Designing a nanobody against a DUF7669 domain

How can a binder cover an oily patch of helix while also satisfying the charged and polar groups around it? That is the problem posed by this site on a DUF7669 domain-containing protein from Methanoculleus, and the binder here is a nanobody (VHH). All structures and binding outcomes below are computed predictions, not laboratory measurements.

Target: MVMVTHREILHAARLLVEITGNNEFTPEEIIVVLKCAGSSHPETDIRTEMRRCSVDSPKHHYTTYDYFEDIGRGRYRLIEKGL

Starting nanobody: DVQLVESGGGLVQAGGSLRLSCAASGFTISSYNMYWGRQAPGKGREWVSGINGASGNTAYASSVKGRFTISRDNAKNTLYLQMNNLKPEDTALYYCVKVDFTYDSLRTGAPVNAYWGQGTQVTVSS

In silico complex, binder last:
């Protein structure tokens, strides 16, 4: 089984920010980008990997990446290491 | 030169339908992932729908799923968005987006560029 990687999530987020001109996005938007690009990963796996890469998440560990910040209401932004 | 020209917008009553077109030139639309986005007045931009260049698989934002259908006519190099059961909250400037990425581009981190048109206005009255 091929797992969703932190790079896939990061690059989808960067694309969304470029296209919208706004450093704010939802997991649903990441899911749309990945599915349109050909991902077959379950939405739950994508959401979990986003949380693992969010500095404020309980799923965030020393082995994950500091790409995102949860800014409330189901929204995230790229932070310094993700930019 | 990449050009994207949207058309088909207009004023429509709630419950009505519109079909948007995006005429592409300077590239072959079936070689790229194509998207529709929208921006309501005073709000941020929102991704609406996408179609995979190679497979033709589609994806939709939850707010439009079941009401909107993305499609393309590769012979005419044109992307479409069929919008049914329109609601006032669908009022926005709608634009198509060409992106030069694949799933492998996302996995490998290859640079991704986006090109968009100027958009076509959709206004839904209650």

Residues are numbered sequentially along each chain, not by an antibody scheme. Mutations are always in the binder, and each candidate is built from and compared with the incumbent, the best design so far. At the start, the binder's CDR3 reaches from target I19 and L15 to E8 and H41, CDR1 and CDR2 meet target C36 and A37, and the framework rests on target L16, I19 and T20.

1. Might the Y35H variant be expected to bind the target more poorly? Prediction: No; binding should be similar. In CDR1, tyrosine packs against target C36, whereas the smaller histidine lies against I19. One contact seems to substitute for the other, and the incumbent stays.

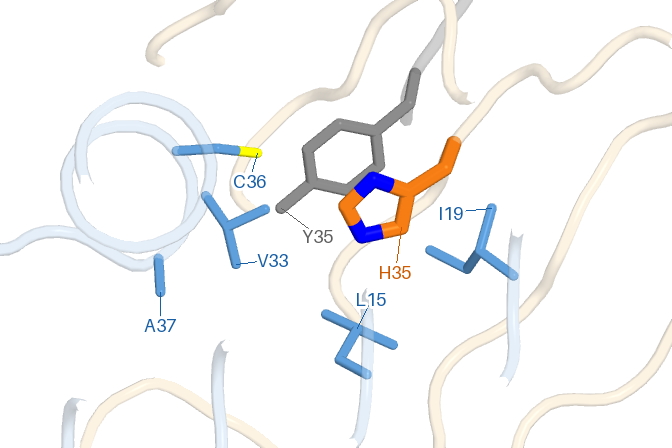
Y35H near target I19 and C36, with the old side chain in gray, the new one in orange and target residues in blue. Dashes in these pictures mark polar contacts in a single prediction; the text goes by what most predictions agree on, which may be fewer bonds.

2. Does the variant with T102S and R107T retain, exceed or fall short of the incumbent's predicted binding? Prediction: It retains it. In CDR3, neither residue at 102 holds a steady contact, and T107 only grazes target R7 where arginine lay against E8. Binder Y103 also loses its hydrogen bond to target H41. The arginine appears dispensable here, but neither mutation is kept.

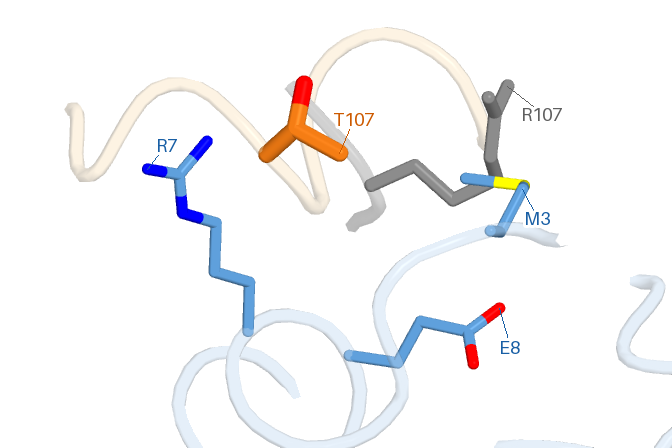
R107T beside target M3, R7 and E8.

3. Could T58P with A59T weaken the interaction? Prediction: Unlikely; the pair should strengthen it. In CDR2, alanine 59 only brushes the target, while threonine packs against its K35 and C36. Binder W47 also shifts from target L16 to C36. Threonine plausibly fills a gap, and proline, with no steady contact, may stiffen the backbone, though this pairing cannot separate them. Both enter the incumbent.

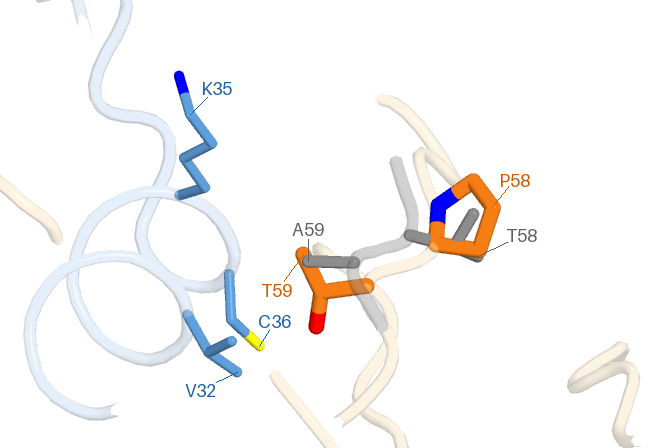
A59T and T58P with target V32, K35 and C36.

4. Should poorer binding be expected from N33W with L106D? Prediction: Yes, much poorer. In the incumbent, CDR1's N33 skims target C36 and A37, while CDR3's L106 packs on H11 and hydrogen-bonds to it through the backbone. The variant cannot be placed reliably. A bulky tryptophan or a charge replacing leucine could each be disruptive, but that is conjecture. Both are dropped.

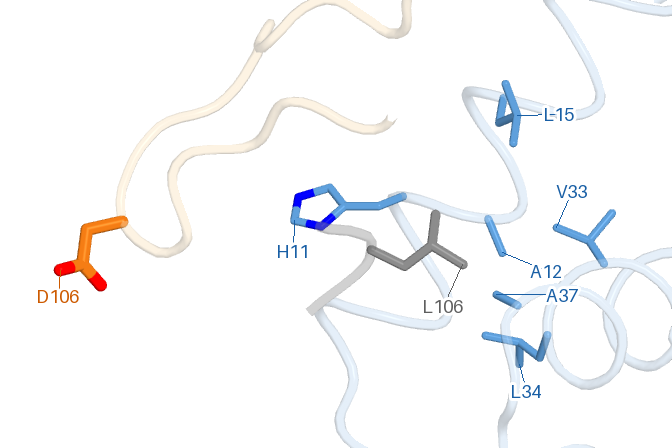
L106D, with the variant laid onto the earlier design's pose, near target H11, L15 and L34.

5. Does Y35H, on the present incumbent, match, exceed or fall short of its predicted binding? Prediction: It falls short. Tyrosine now rests on target I19, and histidine moves to C36, while binder W47 loses its packing on V33 and C36. A swap that was neutral earlier is rejected here, perhaps because neighboring side chains now fit together differently.

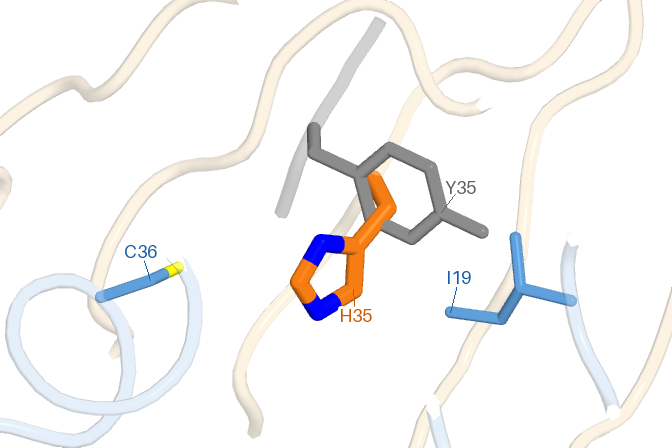
Y35H with target I19 and C36.

6. Could N33G with L106V loosen the hold on the target? Prediction: Yes, it likely does. Glycine removes the side chain near target C36 and A37, and valine shortens the one against H11. The model finds no trustworthy arrangement for the complex, so contacts cannot explain the loss. The incumbent stands.

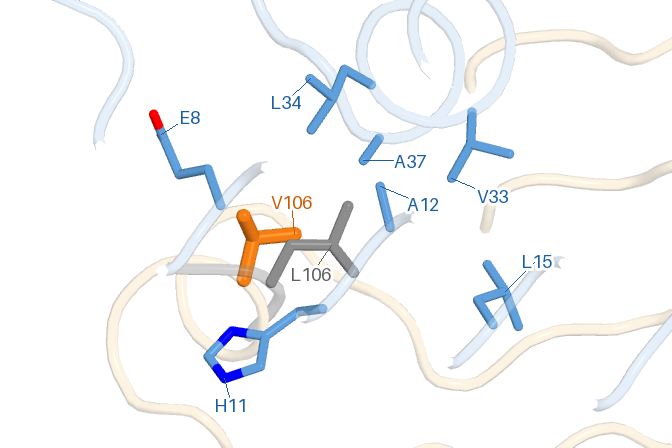
L106V among target H11, L15 and L34.

7. Might T102N with L106I be expected to bind more poorly? Prediction: Yes, poorer binding is expected. Position 102 contributes little contact either way. Isoleucine keeps the backbone hydrogen bond to target H11 but packs on E8 and L34 instead, and framework R45 loses its hydrogen bonds to target I19 and T20. Branching nearer the backbone may change how the binder sits. Neither mutation is adopted.

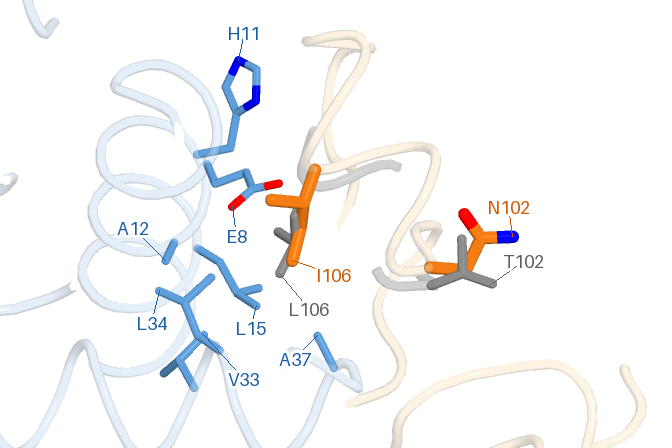
L106I and T102N near target E8, H11 and L34.

8. Where does N33G with Y103Q stand against the incumbent's predicted binding? Prediction: It falls short. CDR3's Y103 hydrogen-bonds to target E8 and H41 and packs on E8, A37 and S39. Glutamine keeps the E8 bond and the S39 packing and forms a backbone bond with A37, but loses the rest. It may be a poor stand-in for the ring, although G33, barely reaching C36, could also contribute. Both are discarded.

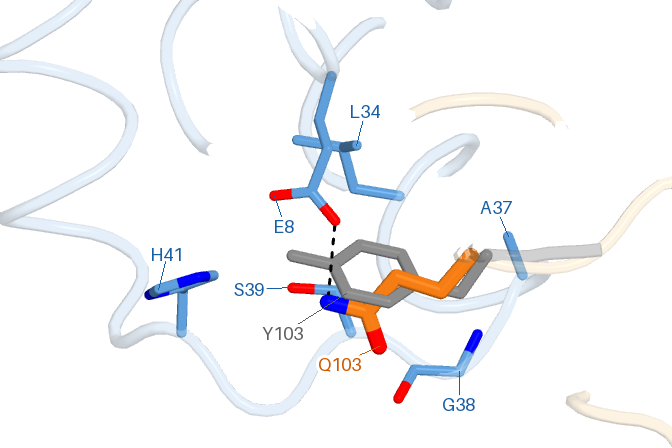
Y103Q with target E8, A37, S39 and H41.

9. Could F101Y with L106I weaken the interaction? Prediction: Yes, it likely weakens it. In CDR3, Y101 preserves phenylalanine's packing on target L15 and A37 and adds packing and a hydrogen bond at V33. I106 again leaves H11's side chain for E8, and binder W47 loses target C36. The new bond may not repay the cost of burying a hydroxyl, or isoleucine may be responsible. The incumbent is unchanged.

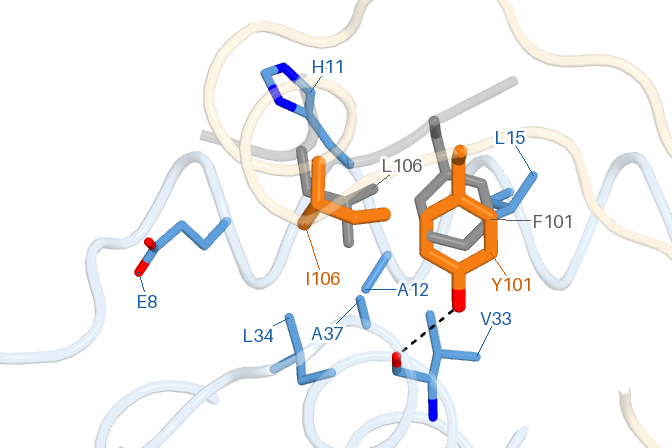
L106I and F101Y near target E8, L15, V33 and A37.

10. Is the V99L variant expected to bind more poorly? Prediction: No; it should bind better. Neither valine nor leucine at this CDR3 position makes steady contact with the target in this comparison, so contacts do not explain the gain. Leucine might support the loop or fill space near target I19. It joins the incumbent.

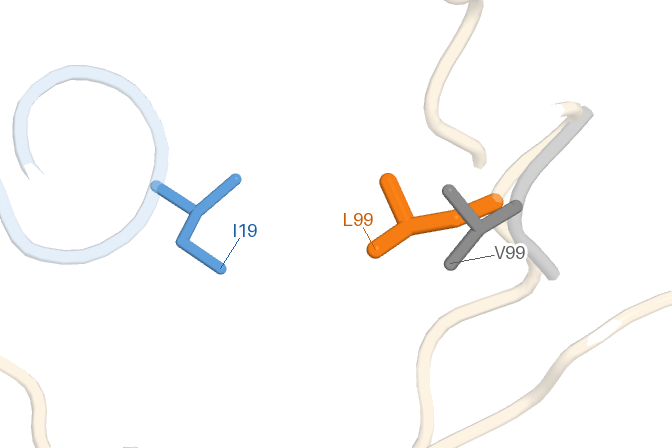
V99L and target I19.

11. Does L99R with S105E retain, exceed or fall short of the incumbent's predicted binding? Prediction: It falls far short. Unlike leucine, arginine packs on target L15 and forms a salt bridge with E18, while E105 gives up serine's faint touch on H11. Binder W116 loses target I19, and Y103 its packing on A37. Charge beside the oily patch may cost more than the bridge returns, though either mutation could be the cause. Both are rejected.

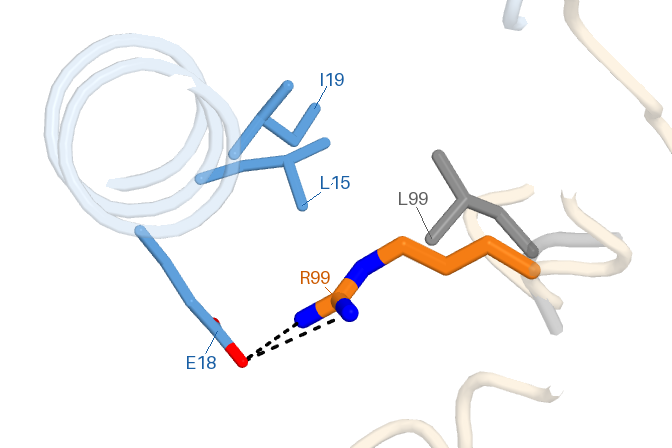
L99R with target L15, E18 and I19.

12. Could T59A with F101I weaken the interaction? Prediction: Yes, and probably by a lot. Alanine surrenders the packing on target K35 and C36, and isoleucine only grazes L15 and V33 where phenylalanine packed on L15 and A37. Binder R45 also loses its hydrogen bonds to target I19 and T20. Shrinking both side chains probably leaves the interface underfilled, and the incumbent stays.

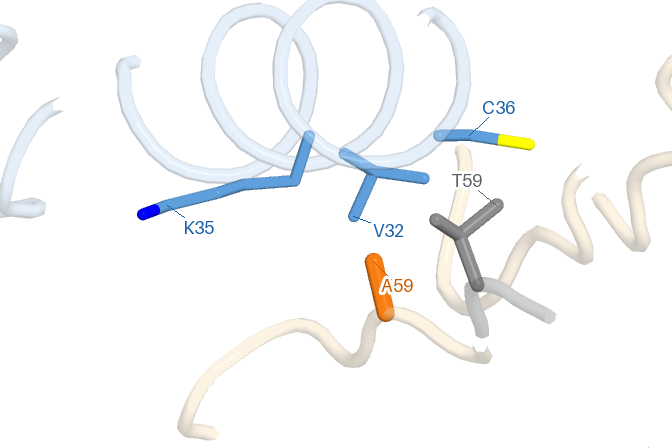
T59A beside target V32, K35 and C36.

13. Might Y103F be expected to bind more poorly? Prediction: Yes, poorer binding is expected. The ring still packs on target E8, A37 and S39, but the hydrogen bonds to E8 and H41 disappear, as does a backbone bond with A37. Since only a hydroxyl is removed, that group appears to matter at this polar edge. Tyrosine is kept.

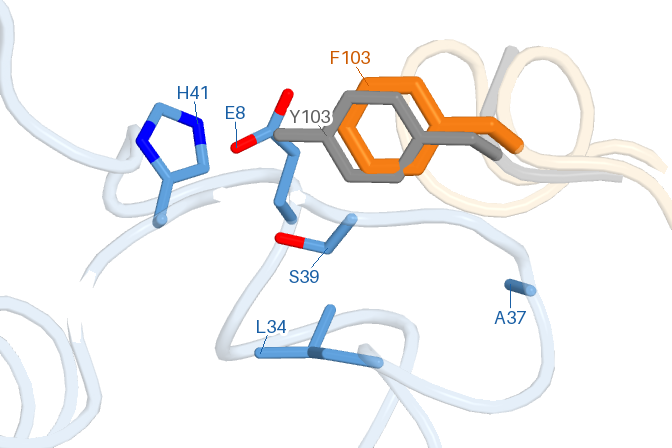
Y103F with target E8, A37, S39 and H41.

14. How does Y35H with L99F compare with the incumbent in predicted binding? Prediction: It falls far short. Phenylalanine gains packing on target L15, E18 and I19, but histidine scarcely reaches I19, and binder W47 loses V33 and C36, as in candidate 5. The ring at 99 may add crowding to a cost already seen with Y35H. Neither is carried forward.

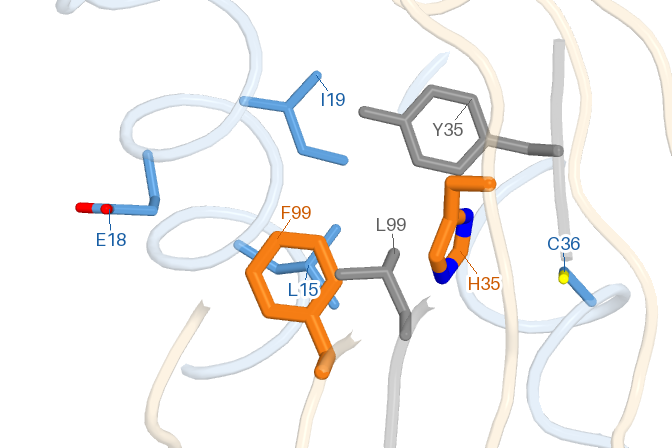
L99F and Y35H with target L15, E18, I19 and C36.

15. Could F101Y with L106I weaken the interaction now that L99 is present? Prediction: Yes, it likely does. Y101 again hydrogen-bonds to the backbone of target V33, and I106 again packs on E8 instead of H11. Binder W47 loses I19, V33 and C36, suggesting that changes in CDR3 unsettle the framework's fit. The pair is set aside.

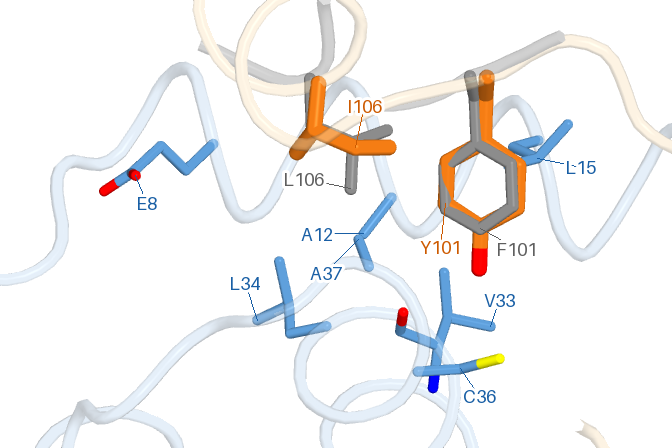
L106I and F101Y near target E8, L15, V33 and A37.

16. Should the I51V variant be expected to bind more poorly? Prediction: No; binding should be similar. Both side chains at this CDR2 position merely brush target C36, so losing one carbon seems to matter little. The incumbent keeps isoleucine.

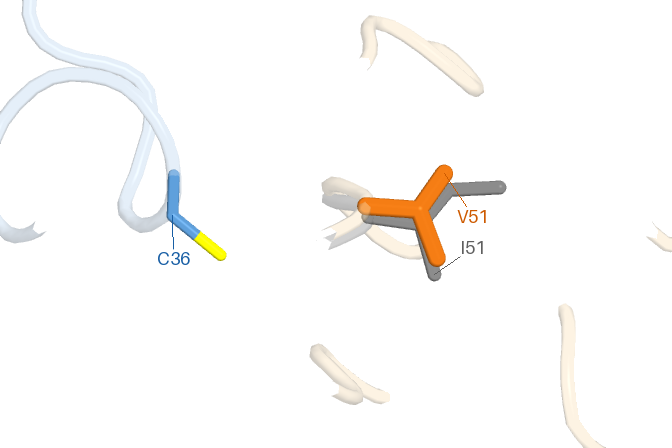
I51V beside target C36.

17. Does T59A alone retain, exceed or fall short of the incumbent's predicted binding? Prediction: It falls short. Alanine packs on target V32 and C36 but loses K35, and binder W47 slips from C36 to L16. This isolates a benefit of threonine, which stays, and suggests that F101I deepened the loss in candidate 12.

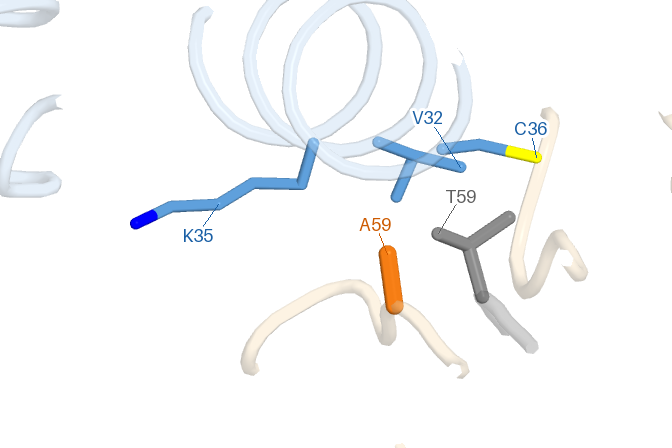
T59A with target V32, K35 and C36.

18. Could A54R with A114S weaken the interaction? Prediction: Unlikely; the pair should strengthen it. Neither position 54 in CDR2 nor 114 in CDR3 holds a steady target contact before or after, and binder N52 and Y103 each lose a contact with target A37. The contacts therefore leave the gain unexplained, and neither mutation can be credited alone. Both enter the incumbent.

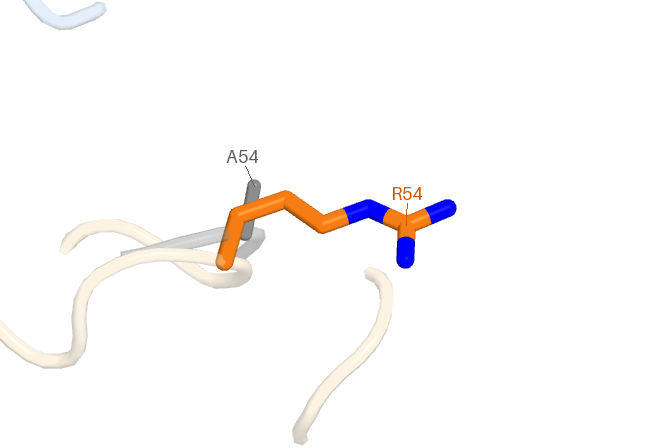
A54R, with no target residue close enough to be drawn.

19. Might F101W with L106N be expected to bind more poorly? Prediction: Yes, far more poorly. Tryptophan spreads over target H11, L15, V33 and A37, but asparagine loses both the packing and the backbone hydrogen bond that leucine made with H11. The larger ring may crowd its neighbor, or a polar residue may not suit position 106. Both are dropped.

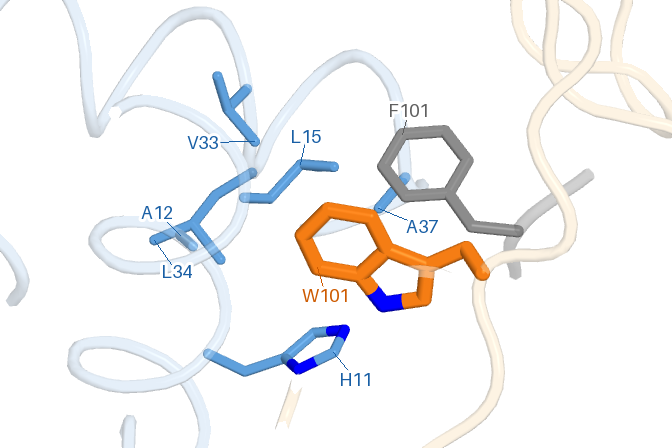
F101W among target H11, L15, V33 and A37.

The best design overall is candidate 18, carrying A54R, T58P, A59T, V99L and A114S. It is predicted to bind far better than the starting nanobody, with moderate confidence in the modelled interface.

Final nanobody: DVQLVESGGGLVQAGGSLRLSCAASGFTISSYNMYWGRQAPGKGREWVSGINGRSGNPTYASSVKGRFTISRDNAKNTLYLQMNNLKPEDTALYYCVKLDFTYDSLRTGAPVNSYWGQGTQVTVSS

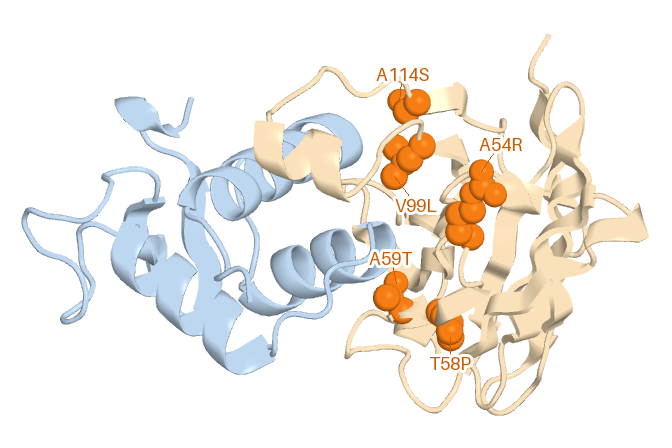
The final complex, with the target in pale blue, the binder in pale orange and side chains that differ from the start as orange spheres.

What does this target want from a binder? The predictions favor aromatic cover for its oily patch: binder Y35, W47 and W116 on target I19, W47 also on V32, V33 and C36, and F101 on L15 and A37. They favor threonine over alanine at binder 59, against target K35 and C36, and leucine at 99. At the polar edge they favor Y103, whose hydroxyl reaches target E8 and H41, and L106 against H11. Binder R45 and N52 add hydrogen bonds to the target's backbone, and R107 pairs with E8, though it seemed dispensable earlier.

The predictions argue against removing the Y103 hydroxyl, or using histidine at 35 once P58 and T59 are present. Every replacement of F101 or L106, and arginine or phenylalanine at 99, also fares worse, but always alongside a second mutation, so those warnings are less certain. An added salt bridge or hydrogen bond does not by itself make a better design, especially when existing packing is lost.